Q: What surface of the target does this binder cover?

A: The target is 7-methyl-GTP pyrophosphatase from Bordetella bronchiseptica. The binder, an 82-residue miniprotein, lays two helices across a target helix, a neighbouring strand and nearby loops. All structures and binding effects here are computed, and would need experiments to confirm them.

Q: The target sequence is: MPAIPPKLILASSSRYRRELLSRLRLPFTAISPDVDETPQPGEAPADLALRLSVAKAMAVAATHPGSVVIGSDQVATVDGDPIGKPGGFERAREQLRRLSGRAVEFHSAMAVTDGVHTETADIVTLCRFRTLTDAAIDAYLRAEEPYDTAGSAKAESLGIALMDSIRSDDPTAIIGLPLIALTRMLGRFGLDPLTGHPA

The starting binder, our first reference, is: SKEAVEQAQKDFQAAMKIAKQQMKDTAAQLLKDNAESGAGEAEKERRRRTYLKRHRLTLKGFKQAIAMMDRKFNRMIAEAAQ

Here is the predicted structure of the unmutated complex.
Amino acid sequence: MPAIPPKLILASSSRYRRELLSRLRLPFTAISPDVDETPQPGEAPADLALRLSVAKAMAVAATHPGSVVIGSDQVATVDGDPIGKPGGFERAREQLRRLSGRAVEFHSAMAVTDGVHTETADIVTLCRFRTLTDAAIDAYLRAEEPYDTAGSAKAESLGIALMDSIRSDDPTAIIGLPLIALTRMLGRFGLDPLTGHPA
Amino acid sequence: SKEAVEQAQKDFQAAMKIAKQQMKDTAAQLLKDNAESGAGEAEKERRRRTYLKRHRLTLKGFKQAIAMMDRKFNRMIAEAAQ
Repeated sequence: MPAIPPKLILASSSRYRRELLSRLRLPFTAISPDVDETPQPGEAPADLALRLSVAKAMAVAATHPGSVVIGSDQVATVDGDPIGKPGGFERAREQLRRLSGRAVEFHSAMAVTDGVHTETADIVTLCRFRTLTDAAIDAYLRAEEPYDTAGSAKAESLGIALMDSIRSDDPTAIIGLPLIALTRMLGRFGLDPLTGHPA
Repeated sequence: SKEAVEQAQKDFQAAMKIAKQQMKDTAAQLLKDNAESGAGEAEKERRRRTYLKRHRLTLKGFKQAIAMMDRKFNRMIAEAAQ
């Protein structure tokens, strides 16, 4: 008798991650994790992202036995320093001035768990900004208003015009969920986007 | 009811104990496979550090989730007692 595939849960409130996961065409539900995201003293940004990915996945898995749960977190850094979401025009302008001509590392961390086995990944995207004029920065910000995005640029949209290069093993990682890596991880839990069924 | 929440808390603790043991077993197997691989000694050392760091971070995330859920269960028990 063929096994019934487990239910899939995305432990995230992010519209971007929900949209990304939907591209795999697997049924899923999204449940917001209630996880304290405060960095620990001295915690490296990449370590924070991985710890939070696991915490989010496990927090939801704890009340959904038998489900496969995806947790994720993304941090942006420049020279090891974290870059947050700007929240508004002035902070975004300051952030883009700071990033001008520099390389930003995005760490897109993930955890997948069924409450017994847990898989983790950290997919790095290296995003190099062009040297930006104040006029270009202001024009971009007025056009896109990217205030919910760390780095103040949506590379999947108009923000691509601010980039000199983007390097990653996984093109969706910078958006918020590395789908190439996720597909492989889900396969280990019996979820295959190409068949919709256990392998 | 208070009793139902207390039982859910016990079930959660039992499940988390199993999951912690599975994480330890997985880490031990990865370290063994690495030690027995045909890789050079420098590469084996890099892998060992990577596996141990990943295990520590995973355990930290797991412990954070346990602490959160314990607080949630305790609040629910307290509210049910009112």

If the binder carries A27Y, does binding get stronger?

A: No, it is predicted to weaken. Binder A27, in the first helix, has no steady target contact, and tyrosine only grazes target T120. Elsewhere, some packing is gained, but packing against target H117 and A62 is lost, which may outweigh it.

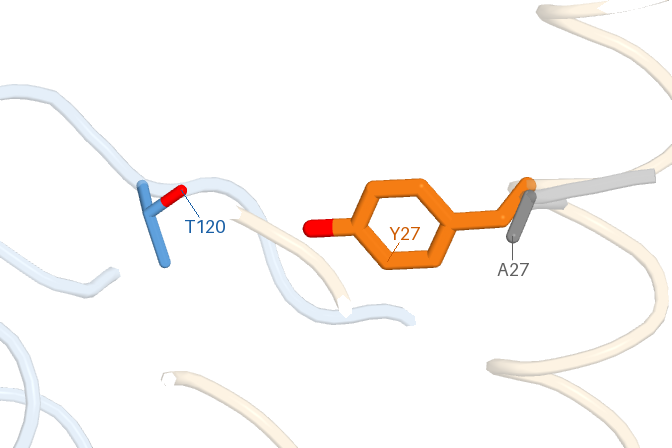
A27Y near target T120, with the old side chain gray, the new one orange and target residues blue. Throughout, dashed lines are the polar contacts of just the one model drawn; a bond that most other predictions lack is treated as absent in the text.

Q: How do A19R, A27Y, K53M and R54E together affect affinity?

A: Predicted affinity increases, and this candidate becomes the reference. The pose shifts. In the binder's second helix, M53 trades a salt bridge with target D47 for packing on target L50, while E54 keeps the hydrogen bonds to target T120 and rests against target E119. Binder R19 leaves target V116 to hydrogen-bond with the backbone of target A61, and Y27 makes no steady contact. No single change can take the credit.

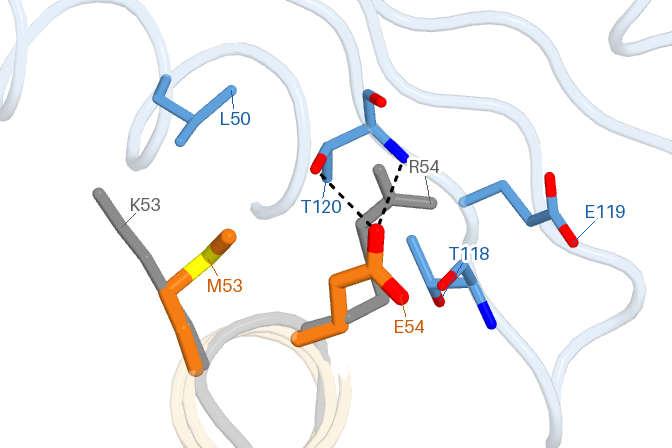
R54E and K53M by target L50, T118, E119 and T120, with the old binder laid onto the new pose.

Q: How does a candidate with K60L and Q64E stack up against the reference?

A: Roughly level in predicted binding, so neither change is kept. Leucine lies against target R51 as lysine does, and either residue at binder position 64 only brushes target R51 and A55.

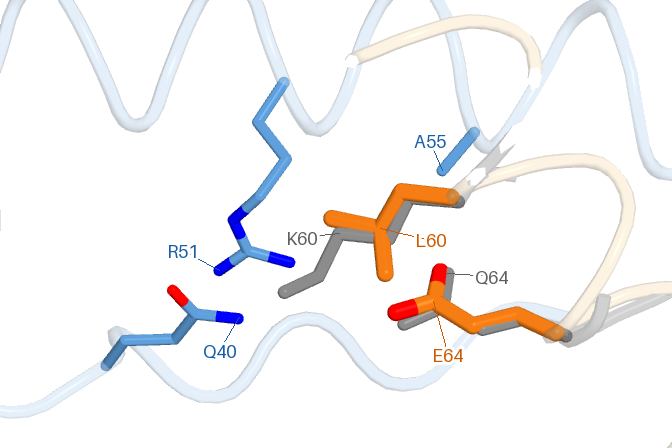
K60L and Q64E beside target Q40, R51 and A55.

Q: Which direction does binding move with R19M?

A: Downward, in the prediction. Methionine touches target G115, but its side chain cannot donate arginine's hydrogen bond to the backbone of target A61, which may explain the drop.

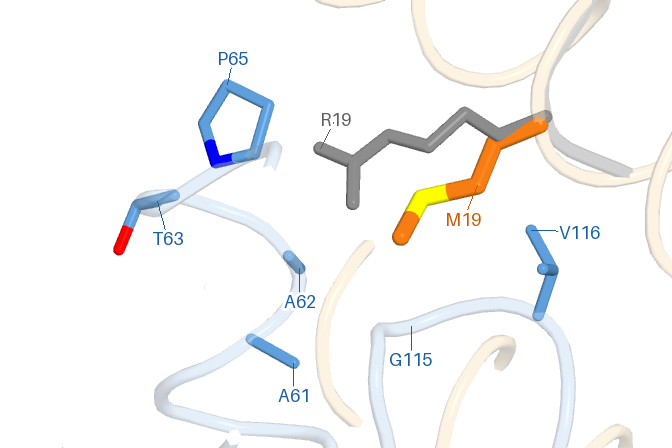
R19M among target A61, A62, P65, G115 and V116.

Q: Would T58L with F62Y strengthen binding?

A: No, it is expected to weaken greatly. Both positions still contact target M58, and binder Y62 adds a hydrogen bond to the backbone of target G115. But leucine lacks the hydroxyl that bonds binder T58 to target T118. The pose shifts, and binder E54 loses its bond to the target T120 backbone, suggesting a looser hold on the strand.

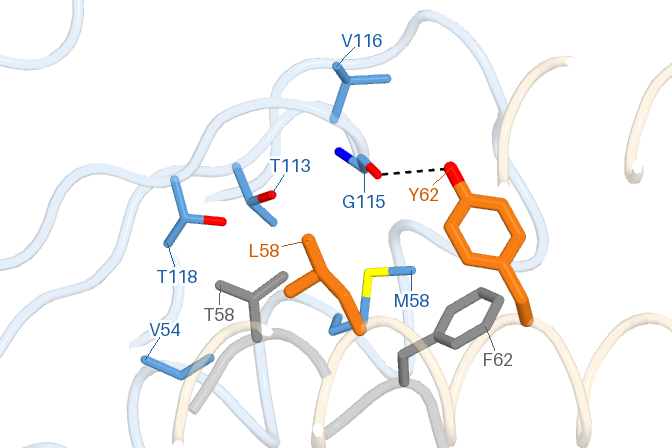
T58L and F62Y with target V54, M58, G115 and T118.

Q: What is the effect of Y27F, F62L, Q64E and M68T on affinity?

A: Computed affinity decreases sharply. Binder E64 gains a salt bridge with target R51, T68 adds a hydrogen bond to the target D34 backbone, L62 stays on target M58, and position 27 still has no steady partner. Packing on target H117, L50 and E119 disappears, so the new polar contacts apparently fail to compensate.

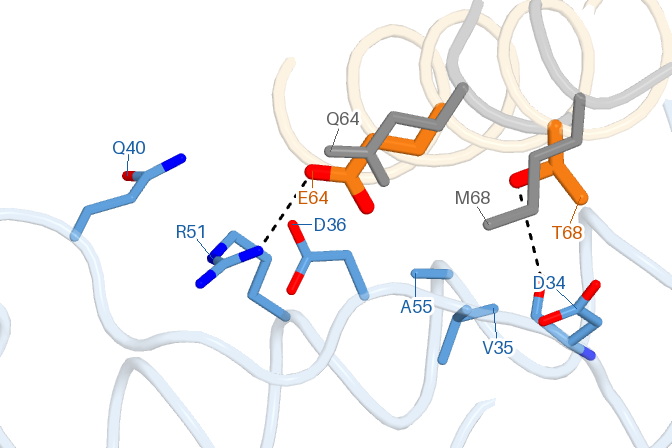
M68T and Q64E near target D34, D36, R51 and A55.

Q: How does L57W compare with the reference?

A: Far behind it in modelled binding. Binder L57 nestles against L50, R51 and V54 on the target helix. Tryptophan gives up target R51 and reaches target T120, while binder E54 loses its backbone hydrogen bond there and sits near the like charge of target E119. The large ring probably crowds its neighbours.

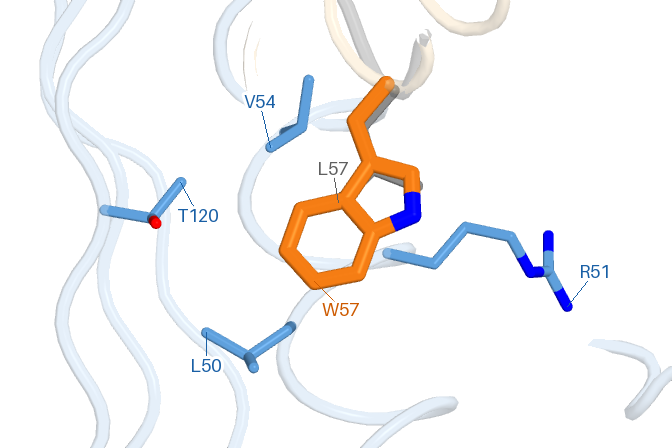
L57W against target L50, R51, V54 and T120.

Q: Which way does binding go with M16Q, Q22R, M23I and F62L?

A: Steeply downward, by prediction. In the reference, binder Q22 and M23 meet target V116, F62 meets target M58, and M16 skims target A62. This candidate cannot be placed reliably on the target, so contacts cannot explain the loss.

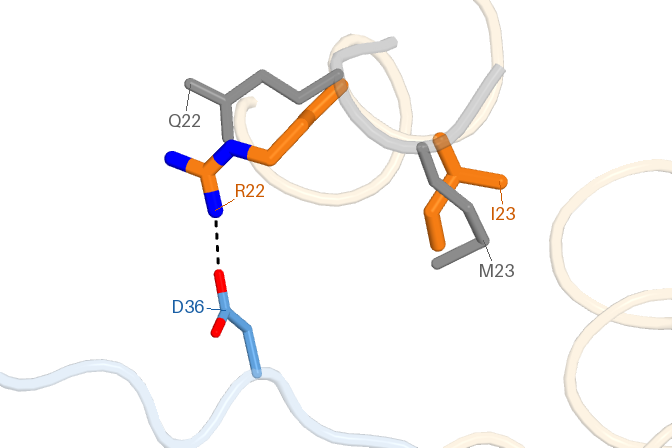
M23I and Q22R with target D36, the old binder laid onto the new pose.

Q: If the binder carries M53Q, E54H, T58H and G61F, does it bind more tightly?

A: No, predicted binding is much weaker. Binder Q53 loses target L50, and H54 exchanges the bonds to target T120 for packing on target M58 and T118. Binder H58 reaches target G115 and V116, while F61 presses on target A55, M58 and A59, where glycine makes little contact. The pose shifts and binder L57 loses its helix contacts, perhaps displaced by the added bulk.

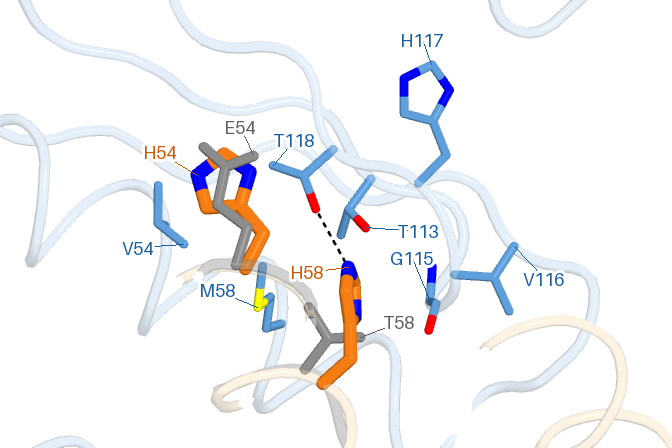
T58H and E54H by target M58, G115, V116 and T118, with the old binder laid onto the new pose.

Q: What do M23I, Y27F, F62L and M68N do to affinity?

A: Modelled affinity decreases. Binder I23 and L62 retain target V116 and M58 respectively, and position 27 remains unengaged. Binder N68 replaces packing on target D34 with a backbone hydrogen bond. Packing on target L50 and T118 also falls away, which may contribute.

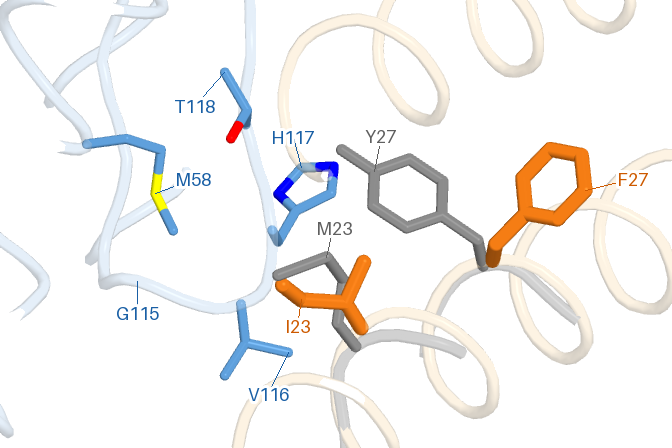
M23I and Y27F near target V116, H117 and T118.

Q: Where does K60L with F62L stand against the reference?

A: Slightly ahead in predicted binding, and both changes carry forward. Binder L60 keeps the contact with target R51, and L62 the one with target M58. Removing a positive charge beside arginine could help, though K60L with Q64E comes out level, so the cause is uncertain.

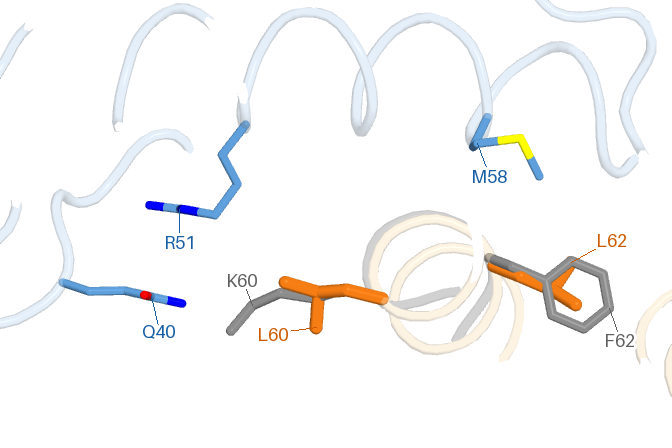
K60L and F62L beside target Q40, R51 and M58.

Q: Which direction does M23I alone move binding?

A: Upward, as computed, making this the reference. Isoleucine touches target V116 as methionine does, but binder Y27 now lies against target H117 and hydrogen-bonds to the target T118 backbone. The stiffer, branched side chain may seat the first helix better. The earlier candidates containing M23I fare worse, so accompanying changes can apparently mask its benefit.

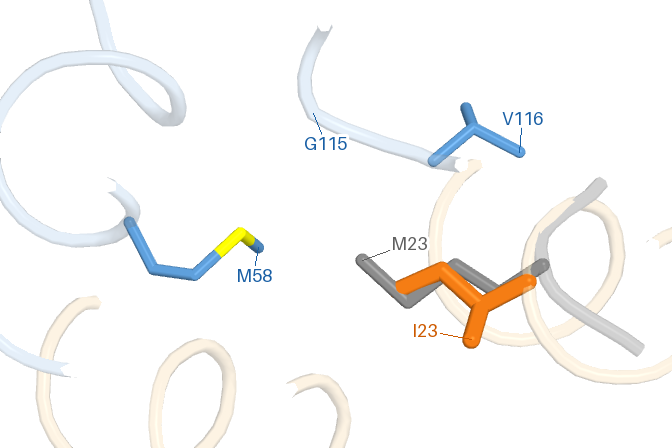
M23I with target M58, G115 and V116.

Q: Would L62W make binding stronger?

A: No, predicted binding stays about the same, and leucine remains. Leucine sits against target M58, whereas tryptophan only grazes it, so the extra size seems to add little.

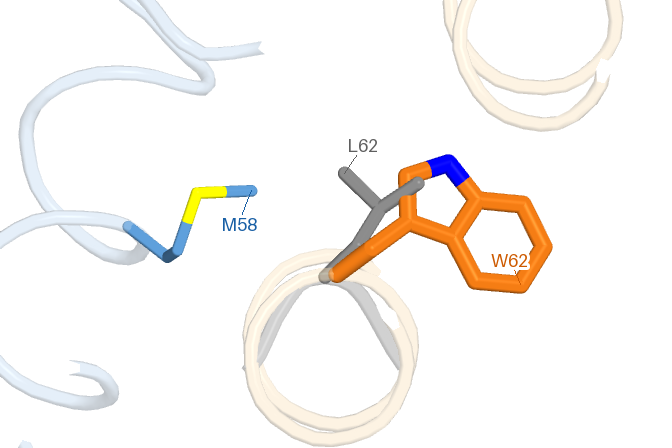
L62W beside target M58.

Q: How does F12I affect affinity?

A: It has no discernible predicted effect and is not kept. Binder F12 only skims target A62 and T63, and isoleucine makes no steady contact, as fits a peripheral position.

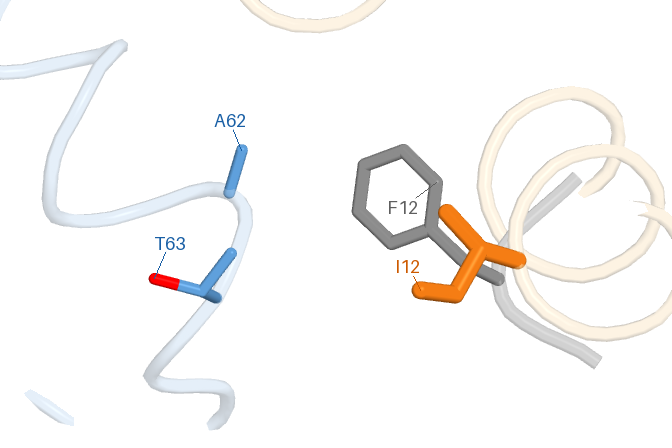
F12I near target A62 and T63.

Q: Which candidate is best overall?

A: The one carrying A19R, M23I, A27Y, K53M, R54E, K60L and F62L. It is predicted to bind far better than the start, with a confidently modelled interface.

Its sequence is: SKEAVEQAQKDFQAAMKIRKQQIKDTYAQLLKDNAESGAGEAEKERRRRTYLMEHRLTLLGLKQAIAMMDRKFNRMIAEAAQ

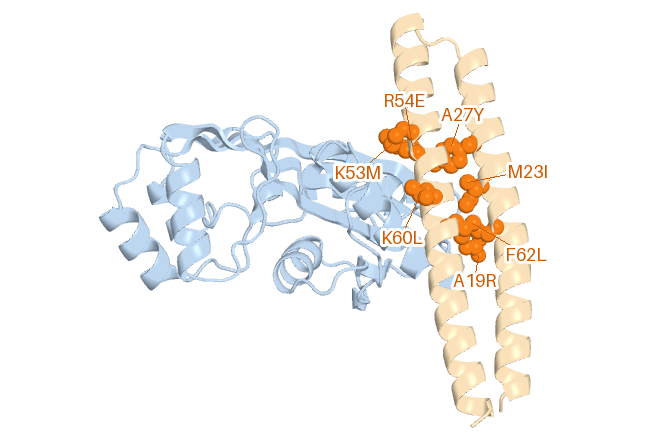
The final complex, with the target pale blue, the binder pale orange and side chains that differ from the start as orange spheres.

Q: What does this target want from a binder?

A: The predictions favor medium-sized nonpolar side chains along the target helix: binder L57 on target L50, R51 and V54, L60 on target R51, and L62 on target M58. Binder methionines 16, 68 and 69 add packing on target A62, D34 and T63 respectively.

Along the strand they favor hydrogen bonds, from binder E54 to target T120 and from T58 and Y27 to target T118, although that tyrosine is unfavorable when added alone to the start. At target V116 they prefer a branched binder I23. Arginine also fares better than methionine at binder position 19, despite having no steady contact in the final model.

They disfavor tryptophan at binder position 57, and combinations that enlarge T58 or make M68 polar, though those changes are never isolated. Above all, they favor holding the target's helix and strand together over gaining a new contact at the expense of either.